Scientist: How does a small protein hold a site where a greasy loop lies between acidic side chains, near a patch of histidines, arginines and aromatic rings? The target is a cyanobacterial EndoU nuclease domain-containing protein.

Target: MPDQIFRGRGAKGFNWEHIIERHAPEGSVAQQRLRDNPDYIVAIFENMTENQIKGCVQRAWKNRERVDTQEDLITEVIRMKYRGSDRETGYTLEMWQNQSTGIVETAYPIAK

Starting 64-residue binder: SIAVRKVREYLKIRLQTADGSSDQLIELFENEMKRIIAEYPNDPEVIDFVKRAYEQFKHPQLHQ

Here is the predicted structure of the unmutated complex.
């Protein structure tokens, strides 16, 4: 599935392939991580289709608050961390944006 | 510092060219950190940098 970039307020796009692989219930990386660590379930969009996940992320992004900035000490890539809530699903998400590209590289639940 | 930049560039290249599982790469980084600390025993800035980078590399939950 090719990456689809949605330009929301303050973002140049979203890496949906990355998000789905790691945080959708059927995602291959998500399933591997869940097998390795059952507590990873907190970061899974449970009982949601890919389209429902995209909607959830985009709604939470609209409500975002920047809560941190981190530099990868080796690559020097700077990423901004946001938190936002989706009223429809009840999820609160953590989302990371690459500062140089403007792409939201990942998004996942931290609470419901 | 110039030494921190040299160490960073070395580690960046080392990790880019490395092959292995996450656990193997963590072990690689740990071994490189030990070698770097031994090479710069009186440089607290380098020691602090490589220790912080190793901790970040081990726990990439902030980049999920």
């Amino acid at each position: 599935m090719p990456d689809q970039i949605f330009r929301g307020r303050g973002a140049k796009g979203f890496n949906w392939e990355h998000i789905i692989e790691r945080h959708a219930p059927e995602g291959s990386v998500a399933q591997q991580r869940l097998r390795d660590n059952p507590d990873y379930i907190v970061a899974i969009f449970e009982n949601m289709t890919e389209n429902q996940i995209k909607g959830c992320v985009q709604r939470a992004w609209k409500n975002r608050e920047r809560v941190d900035t981190q530099e990868d000490l080796i690559t020097e890539v700077i990423r901004m961390k946001y938190r936002g809530s989706d009223r429809e699903t009840g999820y609160t998400l953590e989302m990371w944006q690459n500062q140089s590209t403007g792409i939201v590289e990942t998004a996942y639940p931290i609470a419901k | 510092s110039i030494a921190v930049r040299k160490v960073r560039e070395y580690l960046k290249i080392r990790l880019q060219t490395a092959d292995g599982s996450s656990d193997q790469l963590i072990e690689l980084f740990e071994n490189e950190m030990k070698r770097i600390i031994a090479e710069y025993p009186n440089d607290p800035e380098v020691i602090d940098f490589v220790k912080r980078a190793y901790e970040q590399f081990k726990h990439p939950q902030l980049h999920q």

Colleague: It has to cover the greasy parts while satisfying the polar ones. Every structure and binding outcome here comes from computer prediction, not measurement.

Scientist: The binder's Gln16, in helix 1, and Leu62, in helix 3, make no lasting target contact. What happens to binding with Q16Y+L62M?

Colleague: It is predicted to improve, so both mutations are kept. Tyr16 rests against target Thr75, Met62 grazes target Asp72, and the binder's His63 backbone hydrogen-bonds to target Arg33. The added contact may help, though neither mutation is isolated.

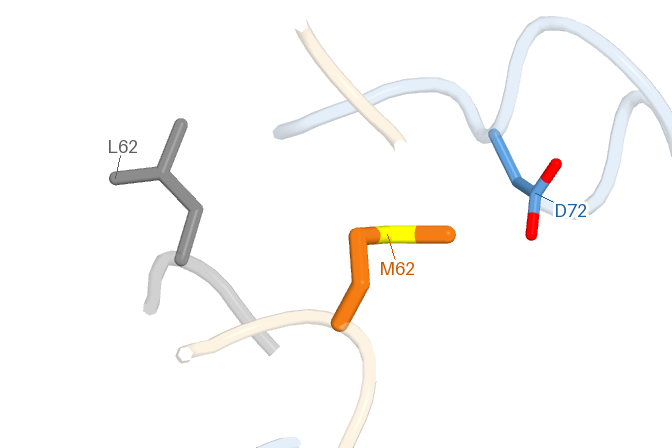
L62M near target Asp72, with the old side chain gray, the new one orange and target residues blue. Only one of the repeated predictions is pictured each time, with dashes for its possible hydrogen bonds; some don't hold up in repeat predictions, and the text doesn't count them.

Scientist: Y16N+R52E replaces that tyrosine and a helix 3 arginine that brushes target Leu73. True or false: this variant binds less tightly than the best design so far.

Colleague: True, by prediction. Asn16 loses Thr75 and the His63 bond disappears, although Met62 gains contacts. Glu52 still brushes Leu73, but its charge may suit this acidic region poorly.

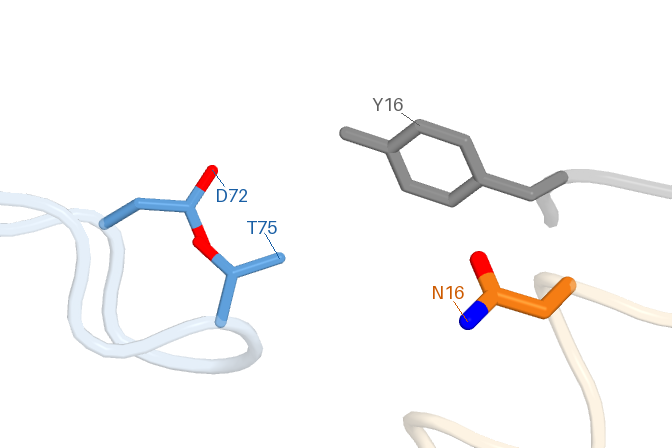
Y16N with target Asp72 and Thr75.

Scientist: The binder's terminal Gln64 touches target Tyr108, and its backbone bonds to target His18, His23 and Thr106. Met62 grazes Asp72. Does M62L+Q64V compromise recognition?

Colleague: Yes, severely in the prediction. Val64 keeps only the His18 bond, and Leu62 has no steady partner. A short, branched side chain may seat the tail badly.

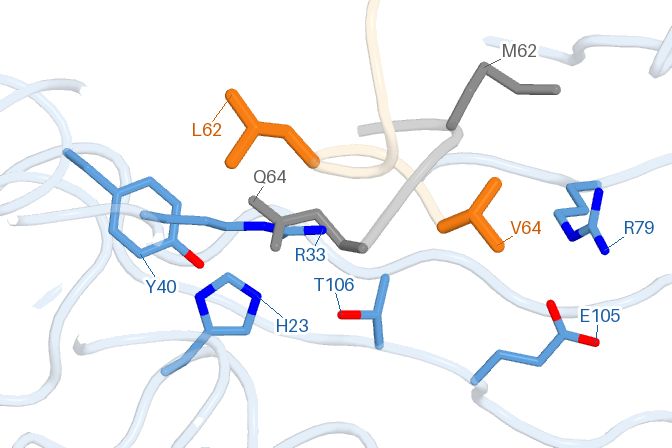
M62L+Q64V with target His23, Arg33, Arg79 and Thr106.

Scientist: Late in helix 3, Gln61 lies against target Trp96, and His63 has its Arg33 bond. Would Q61K+H63N loosen the grip?

Colleague: Yes, a looser grip is expected. Lys61 stays on Trp96 and adds a backbone bond, but Asn63 only skims target His18, Arg22 and Arg33. The lost bond or extra positive charge near arginines could be responsible.

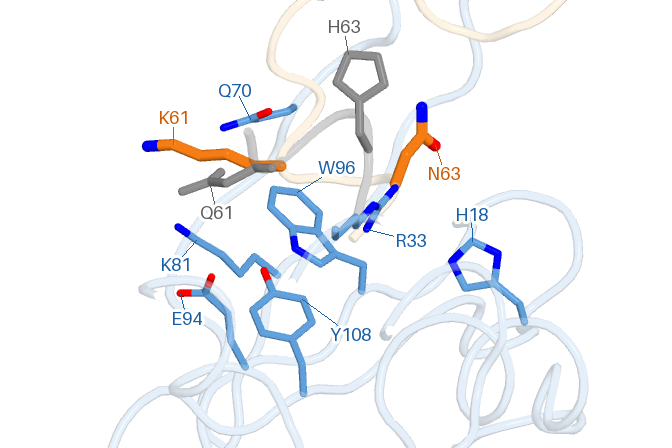
Q61K+H63N with target His18, Arg33 and Trp96.

Scientist: Pro60 in helix 3 has no steady partner, while Gln64 has its backbone bonds and Tyr108 contact. What does P60Q+Q64H do?

Colleague: Predicted binding improves, making this the best design so far. Gln60 hydrogen-bonds to target Asp72. His64 keeps the backbone bonds and nestles against target Trp96, Thr106 and Tyr108, which plausibly welcome a flat ring. The Arg33 bond shifts from His63 to Gln61, and Tyr16 leaves Thr75.

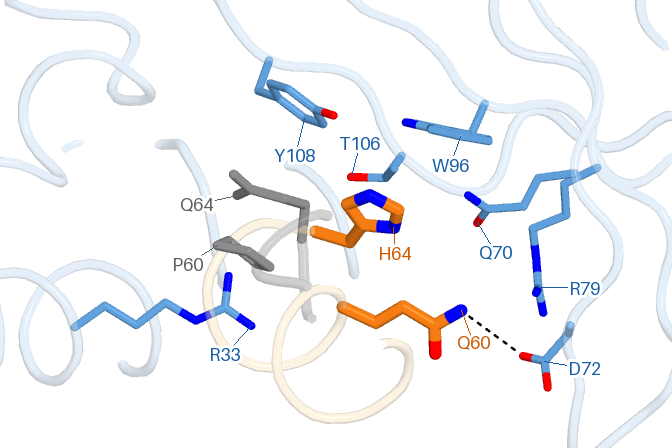
P60Q+Q64H with target Asp72, Trp96, Thr106 and Tyr108.

Scientist: Arg8 in helix 1 bonds to the target's Leu73 backbone, lies against Ile74 and forms a salt bridge with Glu76. Gln56 in helix 3 bonds to the target's Glu71 and Leu73 backbone and touches Asp72. True or false: R8A+Q56E binds less tightly.

Colleague: True, and the predicted loss is large. Ala8 merely grazes Ile74. Glu56 loses the Glu71 bond and puts negative charge beside Asp72. Either could be costly.

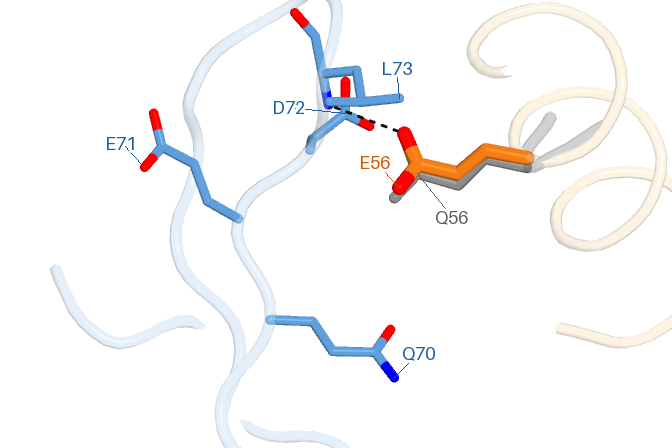
Q56E with target Glu71, Asp72 and Leu73.

Scientist: Q56Y+Q61Y replaces that same Gln56 and the glutamine whose backbone bonds to Arg33. Is recognition compromised?

Colleague: Yes, badly, in the model. Tyr61 keeps its bond. Tyr56 reaches target Gln70 and Arg79 but abandons the loop backbone, and His64 loses its bonds to His23 and Thr106. The added bulk may displace the binder's tail.

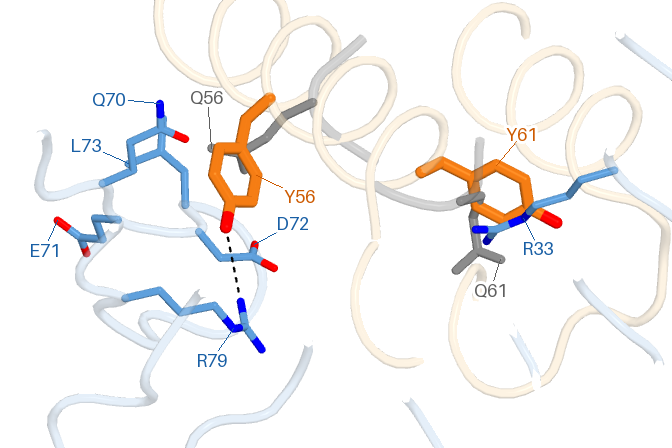
Q56Y+Q61Y with target Arg33, Glu71, Leu73 and Arg79.

Scientist: Arg8 holds target Leu73, Ile74 and Glu76, and Leu15, also in helix 1, touches Ile74. Would R8M+L15W lose grip?

Colleague: Yes, the computed grip is far weaker. Met8 only leans on Glu76, and Trp15 finds no steady partner. The binder's Arg5 and Lys12 now pair with Glu76, so charge pairing apparently cannot replace the lost hydrogen bond and packing.

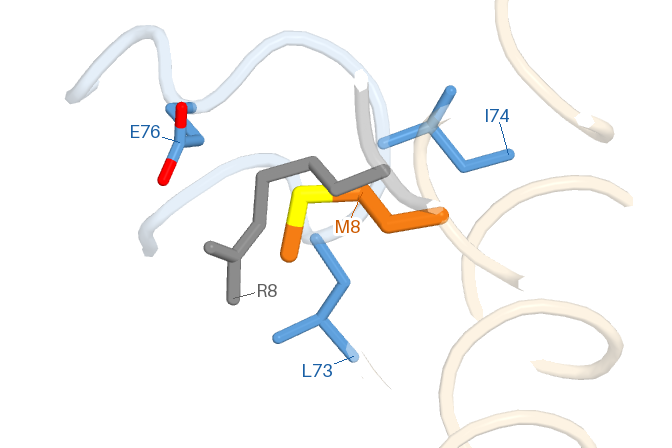
R8M with target Leu73, Ile74 and Glu76.

Scientist: Phe29 in helix 2 contacts target Ile74, and Ala53 in helix 3 contacts both Leu73 and Ile74. What happens with F29H+A53I?

Colleague: Predicted binding deteriorates sharply. His29 hardly reaches Ile74. Ile53 keeps both contacts, but the binder's Phe49 loses Leu73. The pocket around these greasy residues probably becomes too polar, too crowded, or both.

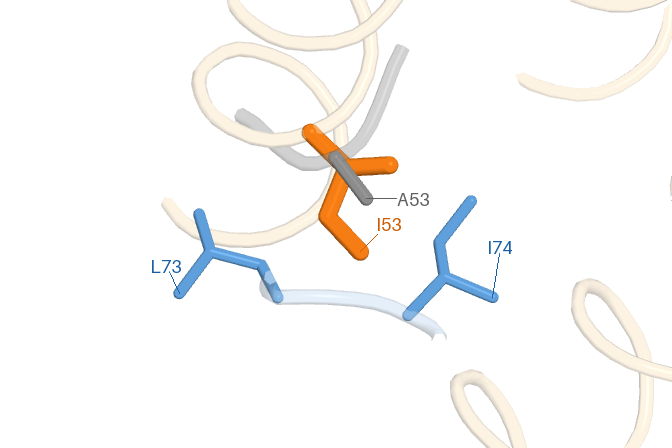
A53I with target Leu73 and Ile74.

Scientist: Gln56 bonds to the loop backbone, and His64 sits against Trp96, Thr106 and Tyr108. True or false: Q56K+H64L binds less tightly.

Colleague: True, much less tightly by prediction. Lys56 touches Leu73 without either hydrogen bond. Leu64 keeps the aromatic neighbors but loses the His23 bond and Thr106 packing. Greasy contact seems a poor substitute for those bonds.

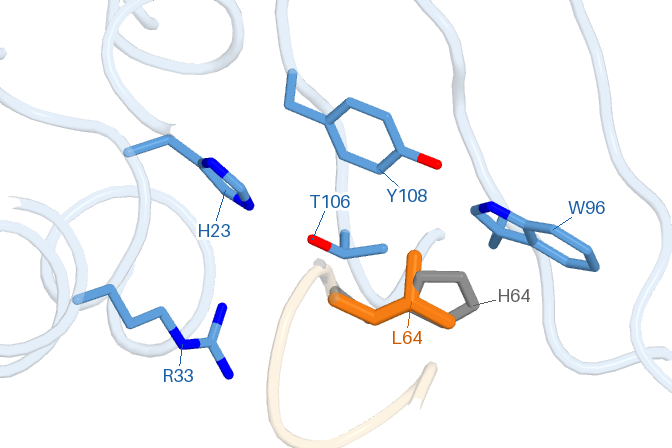
H64L with target His23, Trp96, Thr106 and Tyr108.

Scientist: R8K+L11H changes the loop-binding arginine and a helix 1 leucine resting on target Ile74. Does recognition suffer?

Colleague: Yes, the model has it suffering greatly. Lys8 retains the salt bridge and packing but not the Leu73 backbone bond, while His11 scarcely meets Ile74. Again, charge alone seems insufficient, though the polar histidine may share the blame.

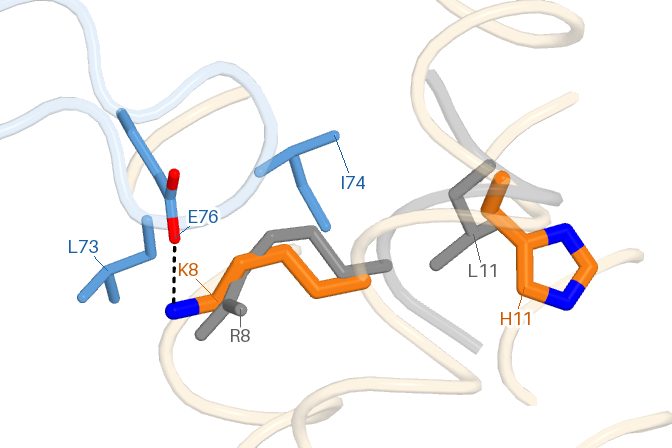
R8K+L11H with target Leu73, Ile74 and Glu76.

Scientist: Leu11 and Leu15 both lie against Ile74. Would L11M+L15V loosen the grip?

Colleague: No, the predicted grip is about the same, and the mutations are not kept. Met11 preserves the greasy contact. Val15 loses it, but Tyr16 settles onto Ile74 and Thr75, perhaps compensating.

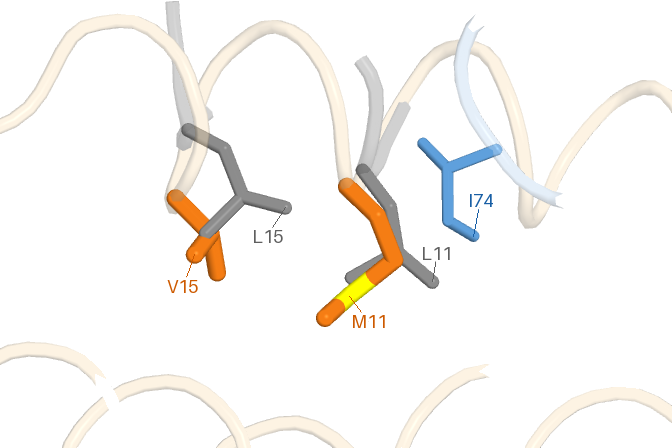
L11M+L15V with target Ile74.

Scientist: Arg8 has its backbone bond, packing and salt bridge, while Ser21, in a binder loop, skims target Gln32. What happens with R8H+S21T?

Colleague: Binding probably stays level, so the best design so far stands. Thr21 still skims Gln32. His8 lacks the salt bridge, yet bonds to the Leu73 and Ile74 backbone and lies against Ile74 and Glu76. That suggests bonding plus packing matters more here than charge.

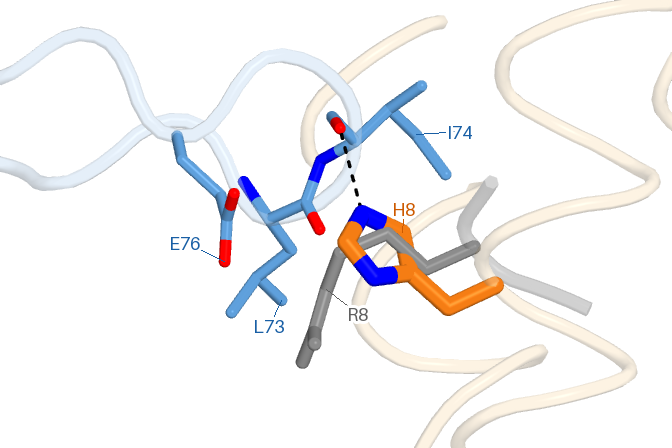
R8H with target Leu73, Ile74 and Glu76.

Scientist: Lys6 in helix 1 has no steady target contact, and Gln60 bonds to Asp72. True or false: K6A+Q60R binds less tightly.

Colleague: False; predicted binding is roughly equal, and neither mutation is retained. Ala6 also stays clear. Arg60 forms a salt bridge with Asp72 but sits against target Arg79, so attraction and repulsion may cancel.

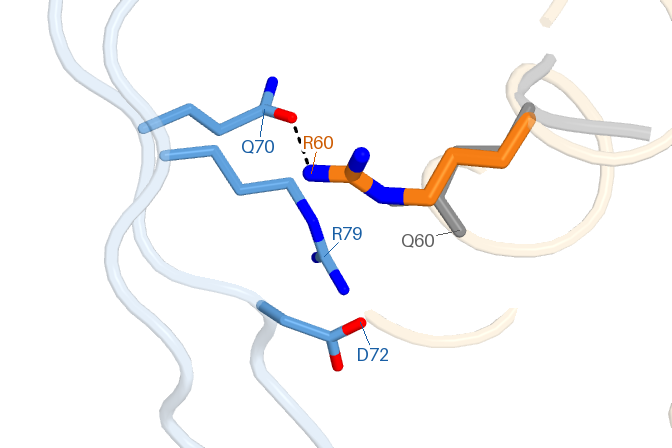
Q60R with target Asp72 and Arg79.

Scientist: Arg52 brushes target Leu73, while Met62 and His63 lightly touch target Arg33 and Tyr40, with His63 also near His23 and Tyr108. Does R52K+M62L+H63N compromise recognition?

Colleague: No, predicted recognition improves, and all three carry forward. The Leu62 backbone bonds to Arg33, Lys52 and Asn63 keep the light contacts, and Gln60 loses its Asp72 bond. These contacts don't clearly explain the gain. M62L and H63N each appeared in weaker variants earlier, so context seems to matter.

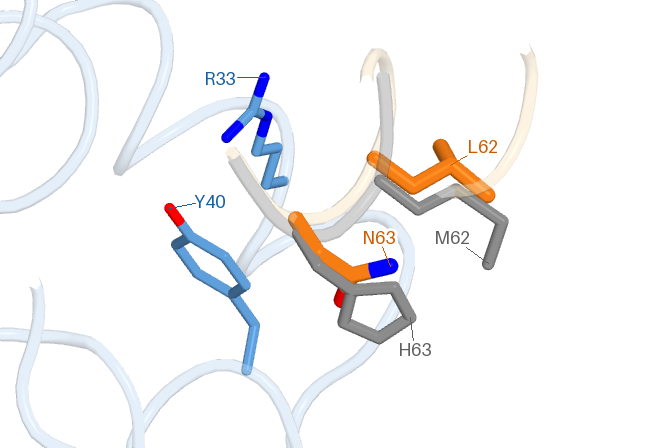
M62L+H63N with target Arg33 and Tyr40.

Scientist: Leu15 now only grazes Ile74, as Lys52 does Leu73. Would L15R+K52R lose grip?

Colleague: No, the modelled grip is about the same, and the pair is dropped. Both arginines touch lightly, and the binder's Lys12 gains target Thr75. These positions look peripheral.

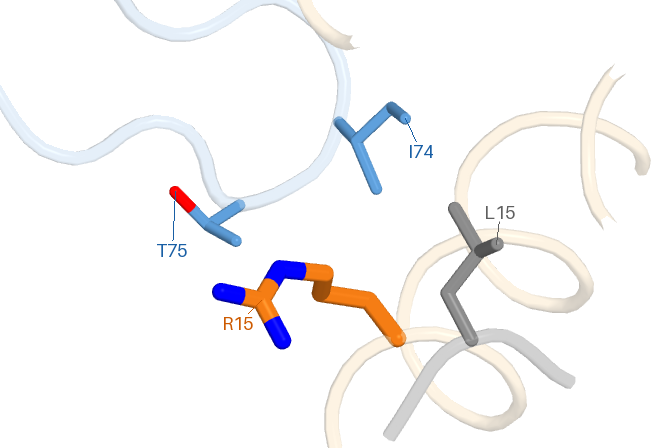
L15R with target Ile74 and Thr75.

Scientist: Arg8 holds the loop, Leu62 bonds to Arg33, and His64 lies in the aromatic patch. What happens with R8N+L62W+H64M?

Colleague: Predicted binding falls steeply. Asn8 bonds to the loop backbone but loses the packing and salt bridge. Trp62 trades Arg33 for contact with target Asn37, and Met64 loses His23 and Tyr108. Both ends of the interface seem weakened, so no single mutation can be blamed.

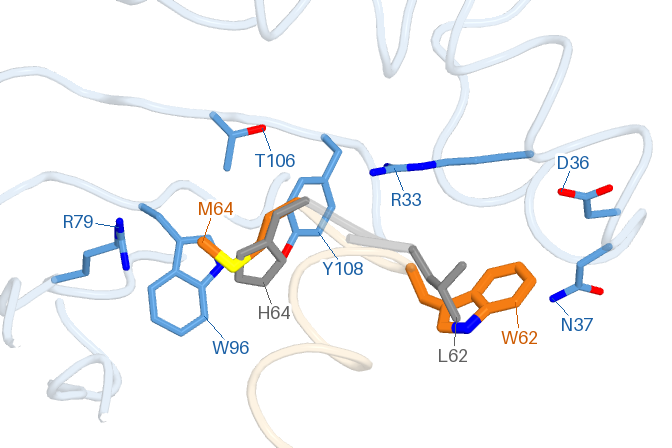
L62W+H64M with target Arg33, Asn37, Trp96 and Tyr108.

Scientist: Lys12 in helix 1 rests on Ile74, Lys52 brushes Leu73, and Gln61 bonds to Arg33. True or false: K12Q+K52R+Q61E binds less tightly.

Colleague: False; it is predicted to be about equal and is not adopted. Gln12 touches Ile74 and Thr75 and bonds to the Ile74 backbone, while Arg52 still brushes Leu73. Glu61 keeps the Arg33 bond, presumably because that bond uses the binder's backbone.

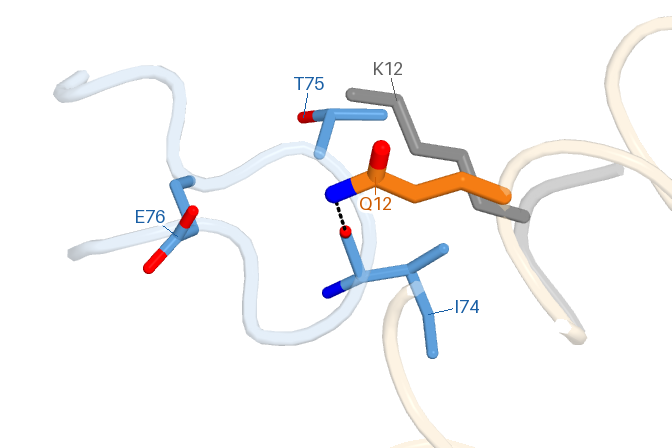
K12Q with target Ile74, Thr75 and Glu76.

Scientist: Phe49 and Ala53 in helix 3 both press against target Leu73 and Ile74. Does F49M+A53V compromise recognition?

Colleague: Yes, heavily, by prediction. Val53 keeps both contacts, but Met49 has none that last, and Leu11 loses Ile74. Losing the ring or enlarging position 53 probably distorts the pocket.

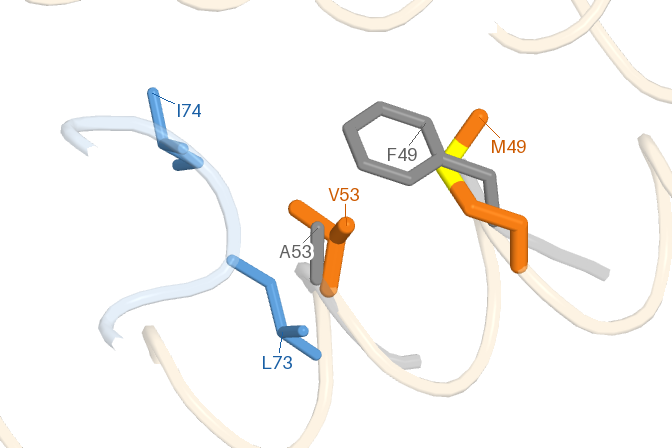
F49M+A53V with target Leu73 and Ile74.

Scientist: Which design is best overall?

Colleague: The one carrying Q16Y+R52K+P60Q+H63N+Q64H, with position 62 back to leucine. It is predicted to bind far better than the start, with a confidently modelled interface.

Its sequence: SIAVRKVREYLKIRLYTADGSSDQLIELFENEMKRIIAEYPNDPEVIDFVKKAYEQFKHQQLNH

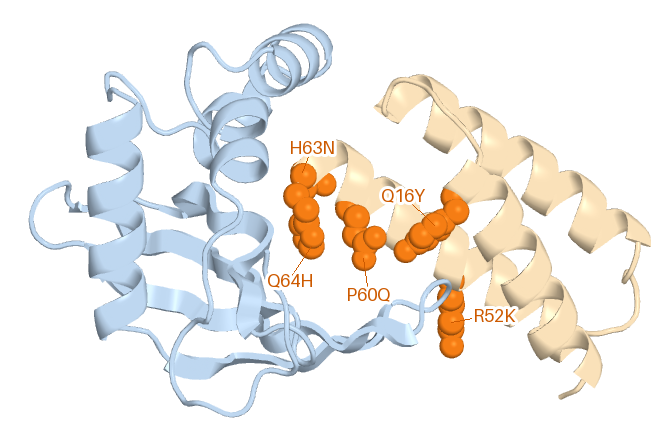
The final complex, with the target pale blue, the binder pale orange and side chains that differ from the start as orange spheres.

Scientist: So what does this target want from a binder?

Colleague: The predictions favor a greasy pocket around the target's Leu73 and Ile74, built from the binder's Phe29, Phe49, a small Ala53, and leucine or methionine at 11. Beside it, they favor Gln56 bonding to the loop backbone, and a residue at 8 that both bonds and packs, such as arginine or histidine. At the tail, they favor His64 against target Trp96, Thr106 and Tyr108, with the binder's backbone bonded to target His18, His23, Thr106 and Arg33. Binder positions 12, 15 and 60 look more tolerant.

Since the mutations came in groups, the warnings are inferences: avoid histidines at 11 or 29, larger residues at 53, charge or bulk at 56, aliphatic residues at 64, and keeping a salt bridge at the expense of a bond to the loop backbone.